# Shaping a nanobody against a galactitol-specific IIB protein

The target is the galactitol-specific phosphotransferase enzyme IIB component of Clostridium sp. D5: MKEMQIMKKIVVACGSGIATSTTVASAIRELCAEERIPVKIESIDLKNLENEIQGADIYVGIINAAEIDKTGVKYGVETINGIPFLTGVGIEEEFEKLKKILLK

The starting binder is a 119-residue nanobody (VHH): QVKLEESGGGLVQAGRSLRLSCAASEHIDDLVWMGWFRQAPGKERESVAVIARDGSFISYADSVKGRFTISRDNAKKTLYLQMNSLKPEDTAVYYCAAQLPSKHRRPSWGQGTQVTVSS

Computed backbone of the complex, before any changes:
């Protein structure tokens, strides 16, 4: 009776470097694994965002919140703030937002 | 772990400036990120400003954007927060935090420095 869960695709992008987006992606993978939530996560260079965000369910931005919101509206994708996953401050609240999207 | 020690806090009138410093025990170019956080009485700790290892990005809380500037001096192993146009709502304990690459998921924290802004 279990419905097959479709694996959601997360794109993580940083404004000027891949090291920070890779750190955020790793944190999200670990949190999802702890809760047994299947997810596909890609760390990308922001220069490739327009191409890579096609087909993504969620954009995780490591930039100012206003810029993240603009990107979500522009490409019609759900958005998550990456800073809490980088720092650990506010991570519970932001992960709850992420989980709601992943489990739709 | 990285030991961090904040300084530069104090009592200051609204509209004035303060500069916070955070001395690190390690060379700070090895850290993934450093940042300033604050906690007002009865509130949860919040991010104020975060800077990447090489300065590749800087993120500010909306409430401080345009007034606060984060910077670092790798030679001195020091992170700074320049706080201009201070407001009473900036009153909090300010914490420095930093993270080493890939060893642990949790950052190292300083003990905090009190900033009190009077009207």
């Amino acid at each position: 009776m279990k419905e097959m869960q479709i694996m959601k695709k997360i794109v993580v992008a940083c404004g000027s470097g891949i090291a920070t987006s890779t750190t955020v992606a790793s944190a999200i993978r670990e949190l999802c694994a702890e809760e047994r939530i299947p997810v596909k996560i890609e760390s990308i260079d922001l220069k490739n965002l327009e191409n890579e965000i096609q087909g993504a369910d969620i954009y995780v931005g490591i930039i100012n919140a206003a810029e993240i919101d603009k990107t979500g509206v522009k490409y019609g994708v759900e958005t998550i703030n990456g800073i809490p996953f980088l720092t650990g401050v506010g991570i519970e609240e932001e992960f709850e937002k992420l989980k709601k999207i992943l489990l739709k | 772990q990285v030991k961090l020690e904040e300084s530069g806090g104090g009592l200051v009138q609204a509209g004035r400036s303060l500069r916070l410093s955070c001395a690190a025990s390690e060379h700070i170019d090895d850290l993934v990120w450093m940042g300033w956080f604050r906690q007002a009485p009865g509130k949860e700790r919040e991010s104020v400003a975060v800077i990447a290892r090489d300065g590749s990005f800087i993120s500010y809380a909306d409430s401080v954007k345009g007034r606060f500037t984060i910077s670092r001096d790798n030679a001195k192993k020091t992170l700074y927060l320049q706080m201009n146009s201070l407001k009473p709502e900036d009153t909090a304990v300010y914490y420095c935090a930093a993270q080493l690459p890939s060893k642990h998921r949790r950052p190292s924290w300083g003990q905090g420095t009190q900033v009190t802004v009077s009207s």

Numbering runs sequentially along each chain, not by an antibody scheme. The site on the target includes a loop at Cys14 to Ser16, helical Ala19, Thr20 and Thr23, a strand and loop at Ile62 to Asn64, and helical Ile83, Leu86 and Thr87 with nearby Val89.

Initially, binder Trp33 in CDR1 rests on target Leu86 and Thr87. In CDR2, Ser56 meets target Ser16, Phe57 meets target Cys14, Ile62 and Ile83, and Ser59 meets target Ile83. Framework Phe37 covers target Thr87 and shares target Val89 with framework Trp109.

All structures and binding effects here are computed, and none is measured. Each design adds replacements to the reference, the best binder so far.

## 1. p.Val50Ala and p.Ser59Arg

Would these replacements strengthen the binder's grip?

Prediction: No, they weaken it.

In CDR2, Val50 grazes target Ile83 and Thr87, while Ser59 lies against target Ile83. The variant has no reliable pose. Trimming a nonpolar group and adding a long, charged one may suit this patch poorly, but their effects cannot be separated.

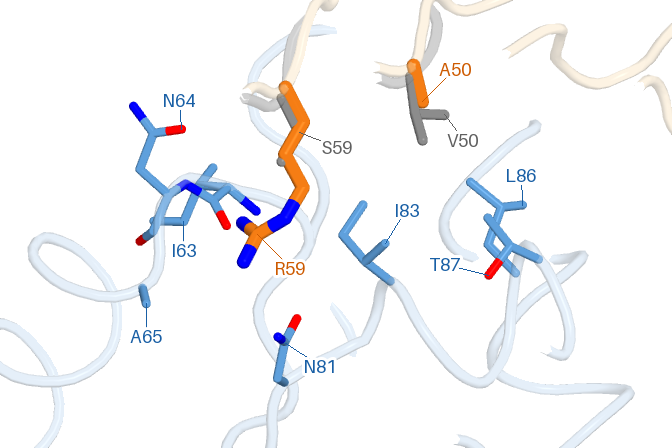
p.Ser59Arg and p.Val50Ala laid onto the earlier pose near target Ile83 and Thr87, with old side chains gray, new ones orange and target residues blue. Throughout, dashed lines are the polar contacts of just the one model drawn; the text goes by what most predictions agree on, which may be fewer bonds.

## 2. p.Trp33Gln and p.Gln99Thr

In what direction, if any, would this pair move binding?

Prediction: Downward.

Binder Trp33 covers target Leu86 and Thr87, whereas Gln99 in CDR3 only brushes that leucine. The new contacts are uncertain, but exchanging a broad aromatic ring for a flexible amide seems the likelier cost.

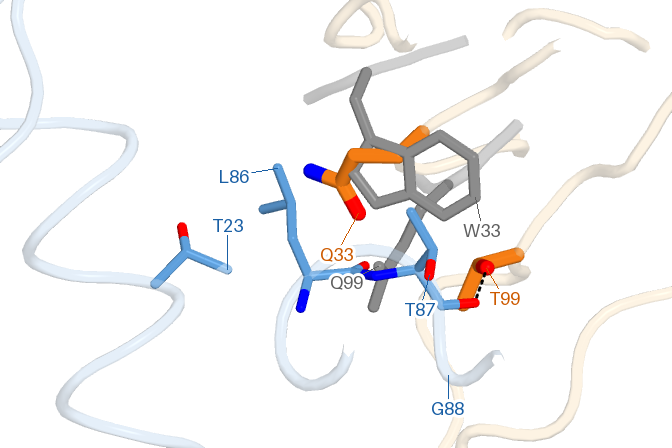
p.Trp33Gln and p.Gln99Thr beside target Leu86 and Thr87.

## 3. p.Ala52Gly and p.Ser59Lys

Claim: this variant and the reference bind about equally. True or false?

Prediction: False; the variant binds worse.

Ala52 in CDR2 has no lasting contact, while binder Ser59 adjoins target Ile83. The variant cannot be placed confidently. A positive charge beside isoleucine may be unwelcome, or glycine may loosen the loop.

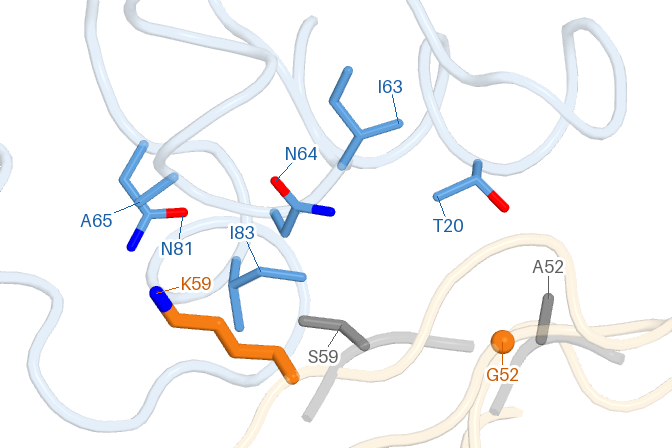
p.Ser59Lys and p.Ala52Gly with target Thr20, Ile63 and Ile83.

## 4. p.Val32Pro and p.Arg105Lys

Should I prioritize this pair when choosing binders to make?

Prediction: No particular reason; binding is about unchanged.

Neither valine nor proline at CDR1 position 32 holds a target contact. Arg105 in CDR3 skims target Thr23 and Ser26, and lysine loses that touch, which apparently matters little.

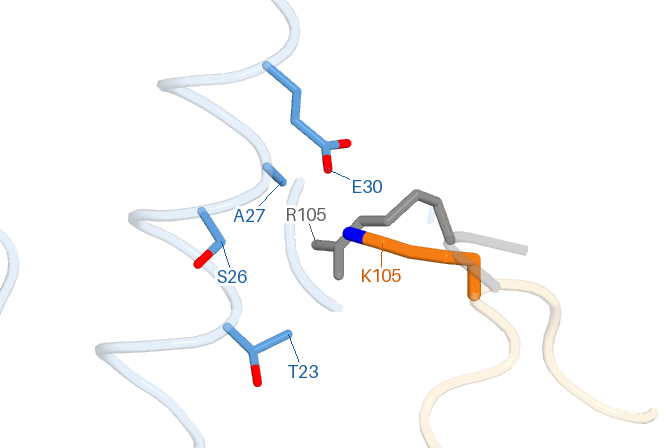
p.Arg105Lys near target Thr23 and Ser26.

## 5. p.Ala52Asp, p.Phe57Tyr and p.Arg105Met

Would these three replacements tighten binding?

Prediction: No, they loosen it.

Binder Phe57 sits against nonpolar target Cys14, Ile62 and Ile83, while the other two positions offer little contact. Tyrosine's hydroxyl or aspartate's charge could be costly to bury, though no dependable pose shows where they go.

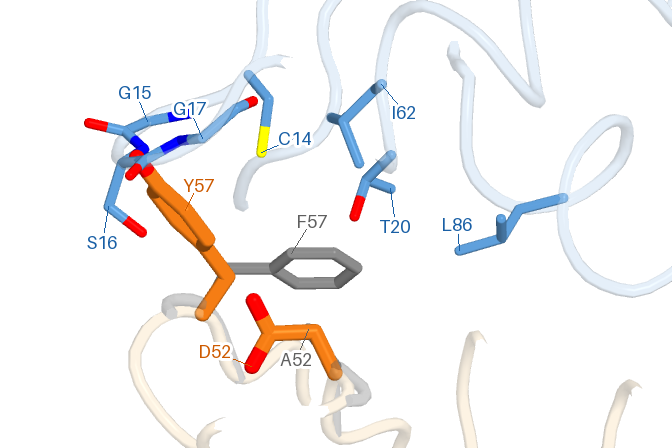
p.Phe57Tyr and p.Ala52Asp laid onto the earlier pose near target Cys14, Thr20 and Ile62.

## 6. p.Phe57Asp, p.Arg105Asn and p.Pro107Phe

Which way, if any, would this combination shift binding?

Prediction: Downward.

A carboxylate replaces the ring facing target Cys14, Ile62 and Ile83, plausibly a poor match. CDR3 also changes where Arg105 grazes target Thr23 and Ser26 and Pro107 grazes target Thr87. Without a trustworthy pose, the cause stays open.

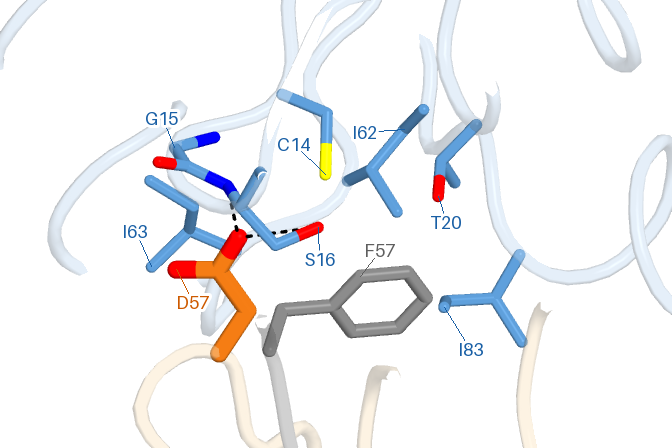
p.Phe57Asp with target Cys14, Ile62 and Ile83.

## 7. p.Phe57Pro and p.Arg105Phe

Claim: this design binds about as well as the reference. True or false?

Prediction: True, about equally.

Neither new residue keeps a steady contact, but the binder shifts and its Ile58 settles on target Ile62. This neighbour may compensate for the missing ring. The starting binder remains the reference.

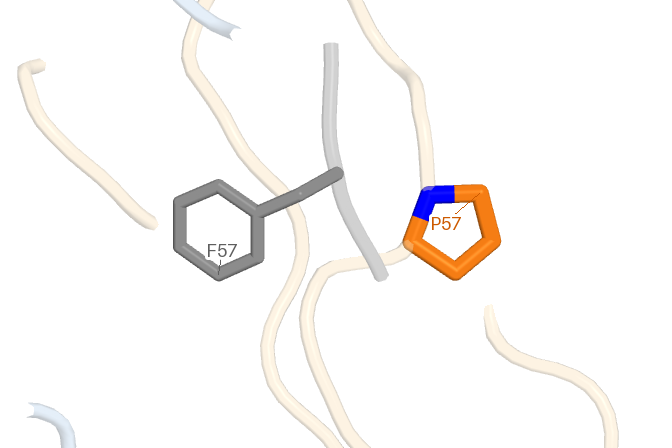
p.Phe57Pro, with the old binder laid onto the new pose and no target residue close enough to draw.

## 8. p.Phe57Leu and p.Ile58Leu

Should I prioritize these CDR2 replacements?

Prediction: Yes; binding rises, and this design becomes the reference.

Binder Leu57 gives up phenylalanine's contacts. Position 58, which only brushed target Asn64, now packs against target Ile62 and Ile83 and forms a backbone-to-backbone hydrogen bond with Asn64. Binder Ser56 also gains a hydrogen bond to target Ser16. Leucine branches farther from the backbone than isoleucine, which may let side chain and backbone engage together.

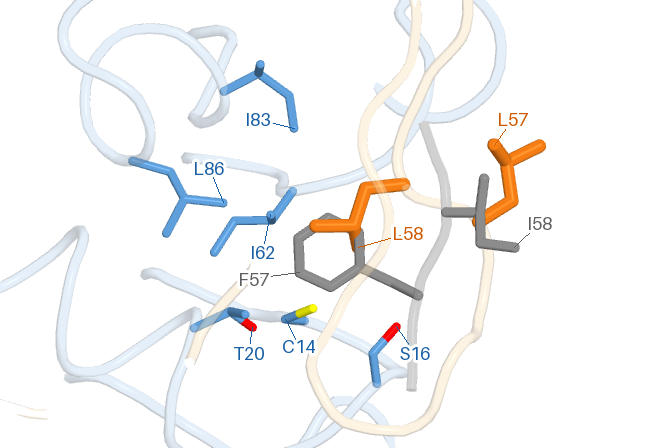
p.Ile58Leu and p.Phe57Leu with target Cys14, Ile62 and Ile83.

## 9. p.Val32Glu, p.Ser56Thr and p.Leu58Phe

Would this set strengthen the grip?

Prediction: No, binding stays roughly where it was.

Binder Phe58 keeps leucine's contacts and adds target Cys14, Thr20 and Leu86. Binder position 32 trades packing on target Thr20 for hydrogen bonds to Thr20 and Thr23. However, binder Thr56 leaves target Ser16, and binder Trp33 loses a hydrogen bond to the target's Leu86 backbone. Gains and losses may cancel, and the reference stands.

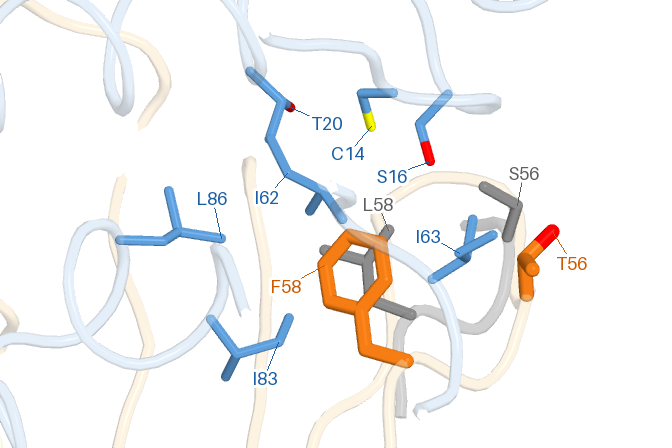
p.Leu58Phe and p.Ser56Thr with target Ser16, Ile62 and Ile83.

## 10. p.Val32Leu, p.Arg53Gly and p.Arg106Ser

In what direction, if any, would these replacements move binding?

Prediction: Upward, and all three carry forward.

Binder Val32 reaches only target Thr20, whereas the longer leucine spans Ala19, Thr20 and Thr23, whose methyl groups suit a nonpolar partner. This may outweigh the lost hydrogen bond from binder Ser56 to target Ser16. Binder positions 53 and 106 have no stable contact before or after, though removing their charges could contribute.

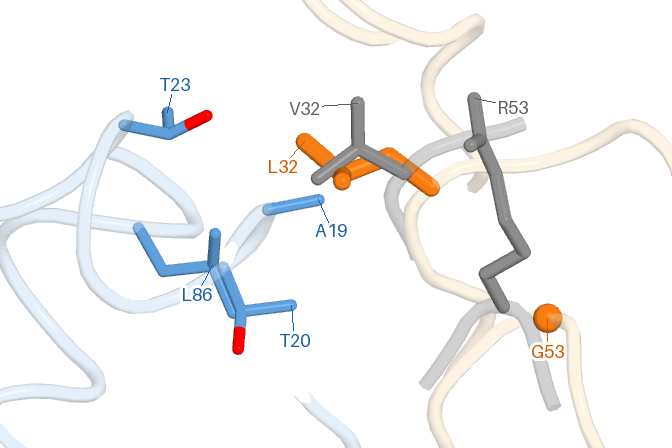
p.Val32Leu and p.Arg53Gly with target Ala19, Thr20 and Thr23.

## 11. p.Leu32Lys and p.Ser59Gly

Claim: this variant matches the reference in binding. True or false?

Prediction: False; it binds far worse.

Binder Lys32 loses leucine's fit on the helix and merely skims target Thr23 and Leu86. Binder Gly59 keeps only a trace of serine's contact with target Ile83. Loosening two patches at once may explain the large drop.

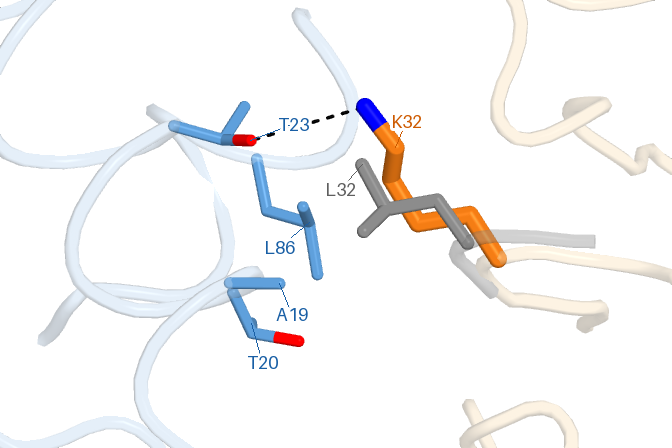
p.Leu32Lys beside target Ala19, Thr20, Thr23 and Leu86.

## 12. p.Leu32Tyr, p.Asp54Glu and p.Ser56Ile

Should I give this design priority?

Prediction: No, deprioritize it; binding falls sharply.

In CDR2, Glu54 and Ile56 turn faint contacts with target Ser16 into packing. Yet binder Tyr32 loses target Ala19 and hardly meets Thr20 and Thr23. Its rigid ring may fit the helix too poorly for the CDR2 contacts to compensate.

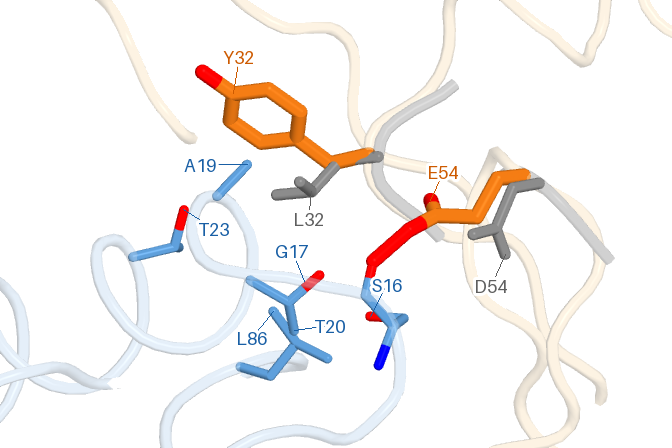
p.Leu32Tyr and p.Asp54Glu with target Ser16, Thr20 and Thr23.

## 13. p.Leu32Ala and p.Pro107Ala

Would these alanines improve the binder's hold?

Prediction: No, they weaken it.

Binder Ala32 no longer reaches target Ala19, Thr20 or Thr23, and binder Ala107 loses proline's light touch on target Thr87. The lost helix packing is the likelier cause, suggesting that a nonpolar residue here also needs length.

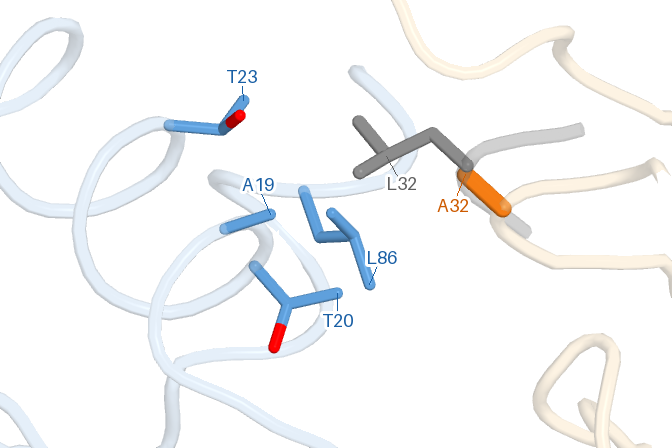
p.Leu32Ala with target Ala19, Thr20 and Thr23.

## 14. p.Ser56Ile, p.Leu58Val and p.Ser59Met

Where, if anywhere, would these replacements take binding?

Prediction: Steeply downward.

Binder Val58 loses both the packing on target Ile62 and Ile83 and the backbone bond to Asn64, perhaps because valine is shorter and branches early. Binder Met59 adds target Ile63 to its Ile83 contact, and framework Arg45 gains target Val89, without rescuing the design. Binder position 56 still only grazes target Ser16.

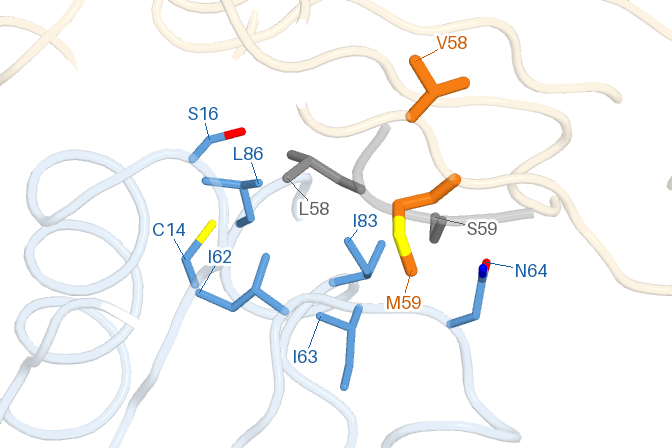
p.Leu58Val and p.Ser59Met with target Ile62, Ile63, Asn64 and Ile83.

## 15. p.Asp54Gln, p.Leu58Ile and p.Ser59Gly

Claim: this design and the reference bind about equally. True or false?

Prediction: False; the design binds worse.

Binder Ile58 retains target Ile62 and Ile83 but lacks the backbone bond to Asn64, hinting that side-chain shape affects backbone alignment. Binder Gly59 trades packing on target Ile83 for glancing contacts with Ile63, Asn64 and Ile83, another possible cost. Binder position 54 stays marginal at target Ser16.

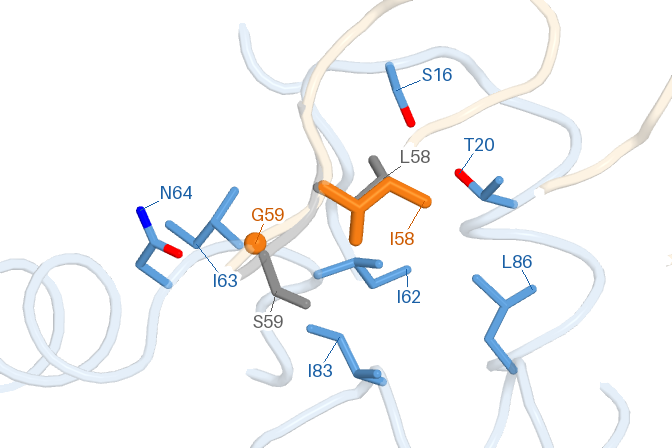
p.Leu58Ile and p.Ser59Gly with target Ile62, Asn64 and Ile83.

## 16. p.Leu32Lys, p.Val50Leu and p.Leu57Thr

Should I prioritize making this variant?

Prediction: No; binding falls a long way.

In the reference, binder Val50 lightly meets target Ile83 and Thr87, and binder Leu57 brushes target Asn64. Binder Leu32 has more to lose, at target Ala19, Thr20 and Thr23. Lysine there is a suspect, as in design 11, but no reliable pose confirms it.

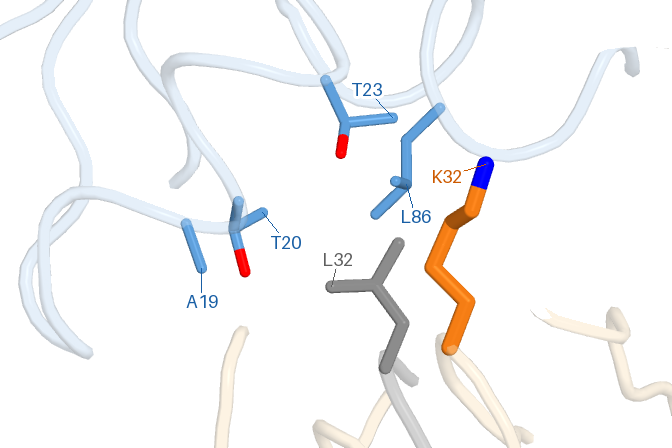
p.Leu32Lys with target Ala19, Thr20 and Thr23.

## 17. p.Asp54Ser, p.Ser56Thr and p.Leu58Arg

Would this combination strengthen binding?

Prediction: No, it weakens the grip.

Binder Arg58 abandons target Ile62 and Ile83 and only grazes Asn64, plausibly because its charge suits the nonpolar patch poorly. Binder Leu57 moves onto target Ile62 and Ile63, apparently an incomplete substitute. Binder Ser54 loses a faint contact with target Ser16, while binder Thr56 skims target Gly15 and Ser16.

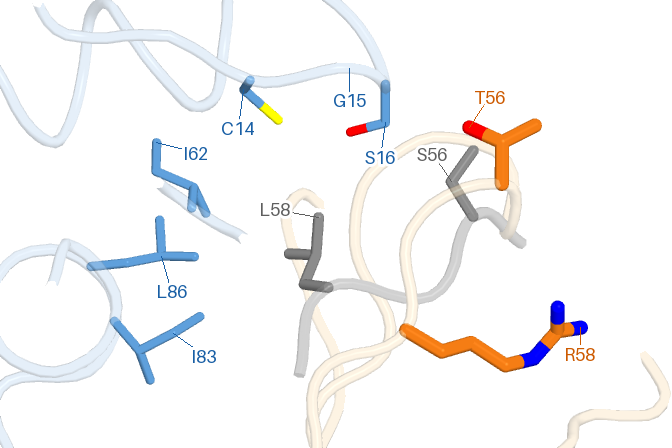
p.Leu58Arg and p.Ser56Thr with target Ser16, Ile62 and Ile83.

## 18. p.Leu32Glu and p.Leu57Pro

In what direction, if any, would this pair move binding?

Prediction: Downward.

Binder Glu32 lies against target Thr23 and hydrogen-bonds to it, but gives up Ala19 and Thr20. Binder Pro57 loses a slight touch on target Asn64. Glutamate is tolerated in design 9, where it replaces valine, but may be no match for leucine's broader packing.

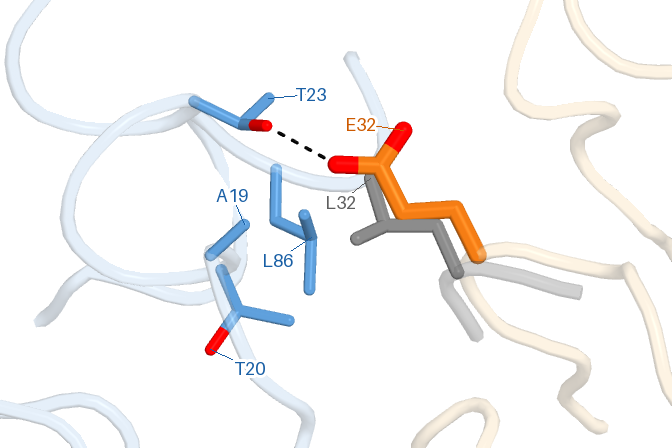
p.Leu32Glu beside target Ala19, Thr20 and Thr23.

## 19. p.Ile28Leu and p.Ser56Thr

Claim: this variant binds about as well as the reference. True or false?

Prediction: False; it binds better and becomes the reference.

Binder Thr56 rests against target Ser16, which serine only brushed, and binder Val50 closes onto target Ile83. Position 28 in CDR1 has no steady contact either way, though it could act indirectly. Threonine's extra methyl may help, but seemingly only in context, since it does not give this packing in designs 9 and 17.

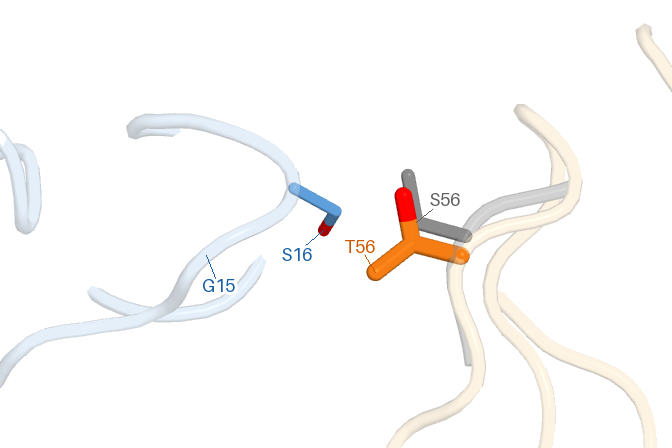
p.Ser56Thr beside target Gly15 and Ser16.

## What this target wants from a binder

Design 19 is the overall best: QVKLEESGGGLVQAGRSLRLSCAASEHLDDLLWMGWFRQAPGKERESVAVIAGDGTLLSYADSVKGRFTISRDNAKKTLYLQMNSLKPEDTAVYYCAAQLPSKHRSPSWGQGTQVTVSS

It carries p.Ile28Leu, p.Val32Leu, p.Arg53Gly, p.Ser56Thr, p.Phe57Leu, p.Ile58Leu and p.Arg106Ser. Its predicted binding is far better than the starting binder's, with moderate confidence in the modelled interface.

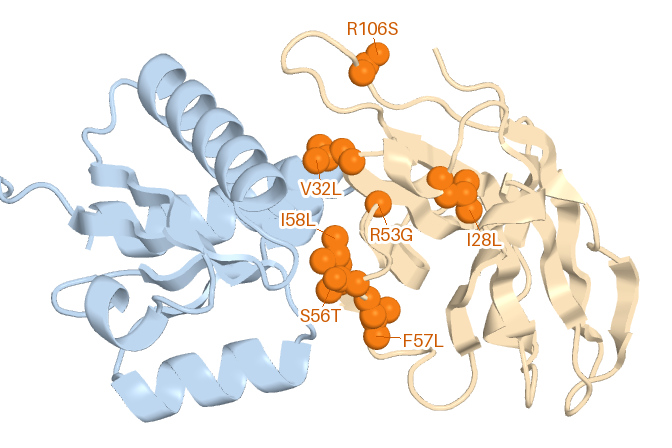
The final complex, with the target pale blue, the binder pale orange and side chains that differ from the start as orange spheres.

Every design changes several residues, so individual preferences are inferences. The predictions favor a largely nonpolar interface with two well-fitted leucines. Binder Leu32 spans target Ala19, Thr20 and Thr23. Binder Leu58 covers target Ile62 and Ile83 while its backbone bonds to target Asn64, a role phenylalanine also appears able to fill.

Around these, the favored binder keeps aromatic Trp33 on target Leu86 and Thr87, and framework Phe37 and Trp109, neither ever varied, around target Val89. Compact residues complete the surface, with binder Thr56 at target Ser16 and binder Val50 and Ser59 at target Ile83.

The predictions disfavor designs that exchange binder Leu32 for alanine, tyrosine, lysine or glutamate, or Leu58 for valine, isoleucine or arginine. They also disfavor those that remove the binder's Trp33 ring or replace its Ser59 with glycine or a long side chain. Overall, they favor preserving the central packing and backbone bond over trading them for contacts elsewhere.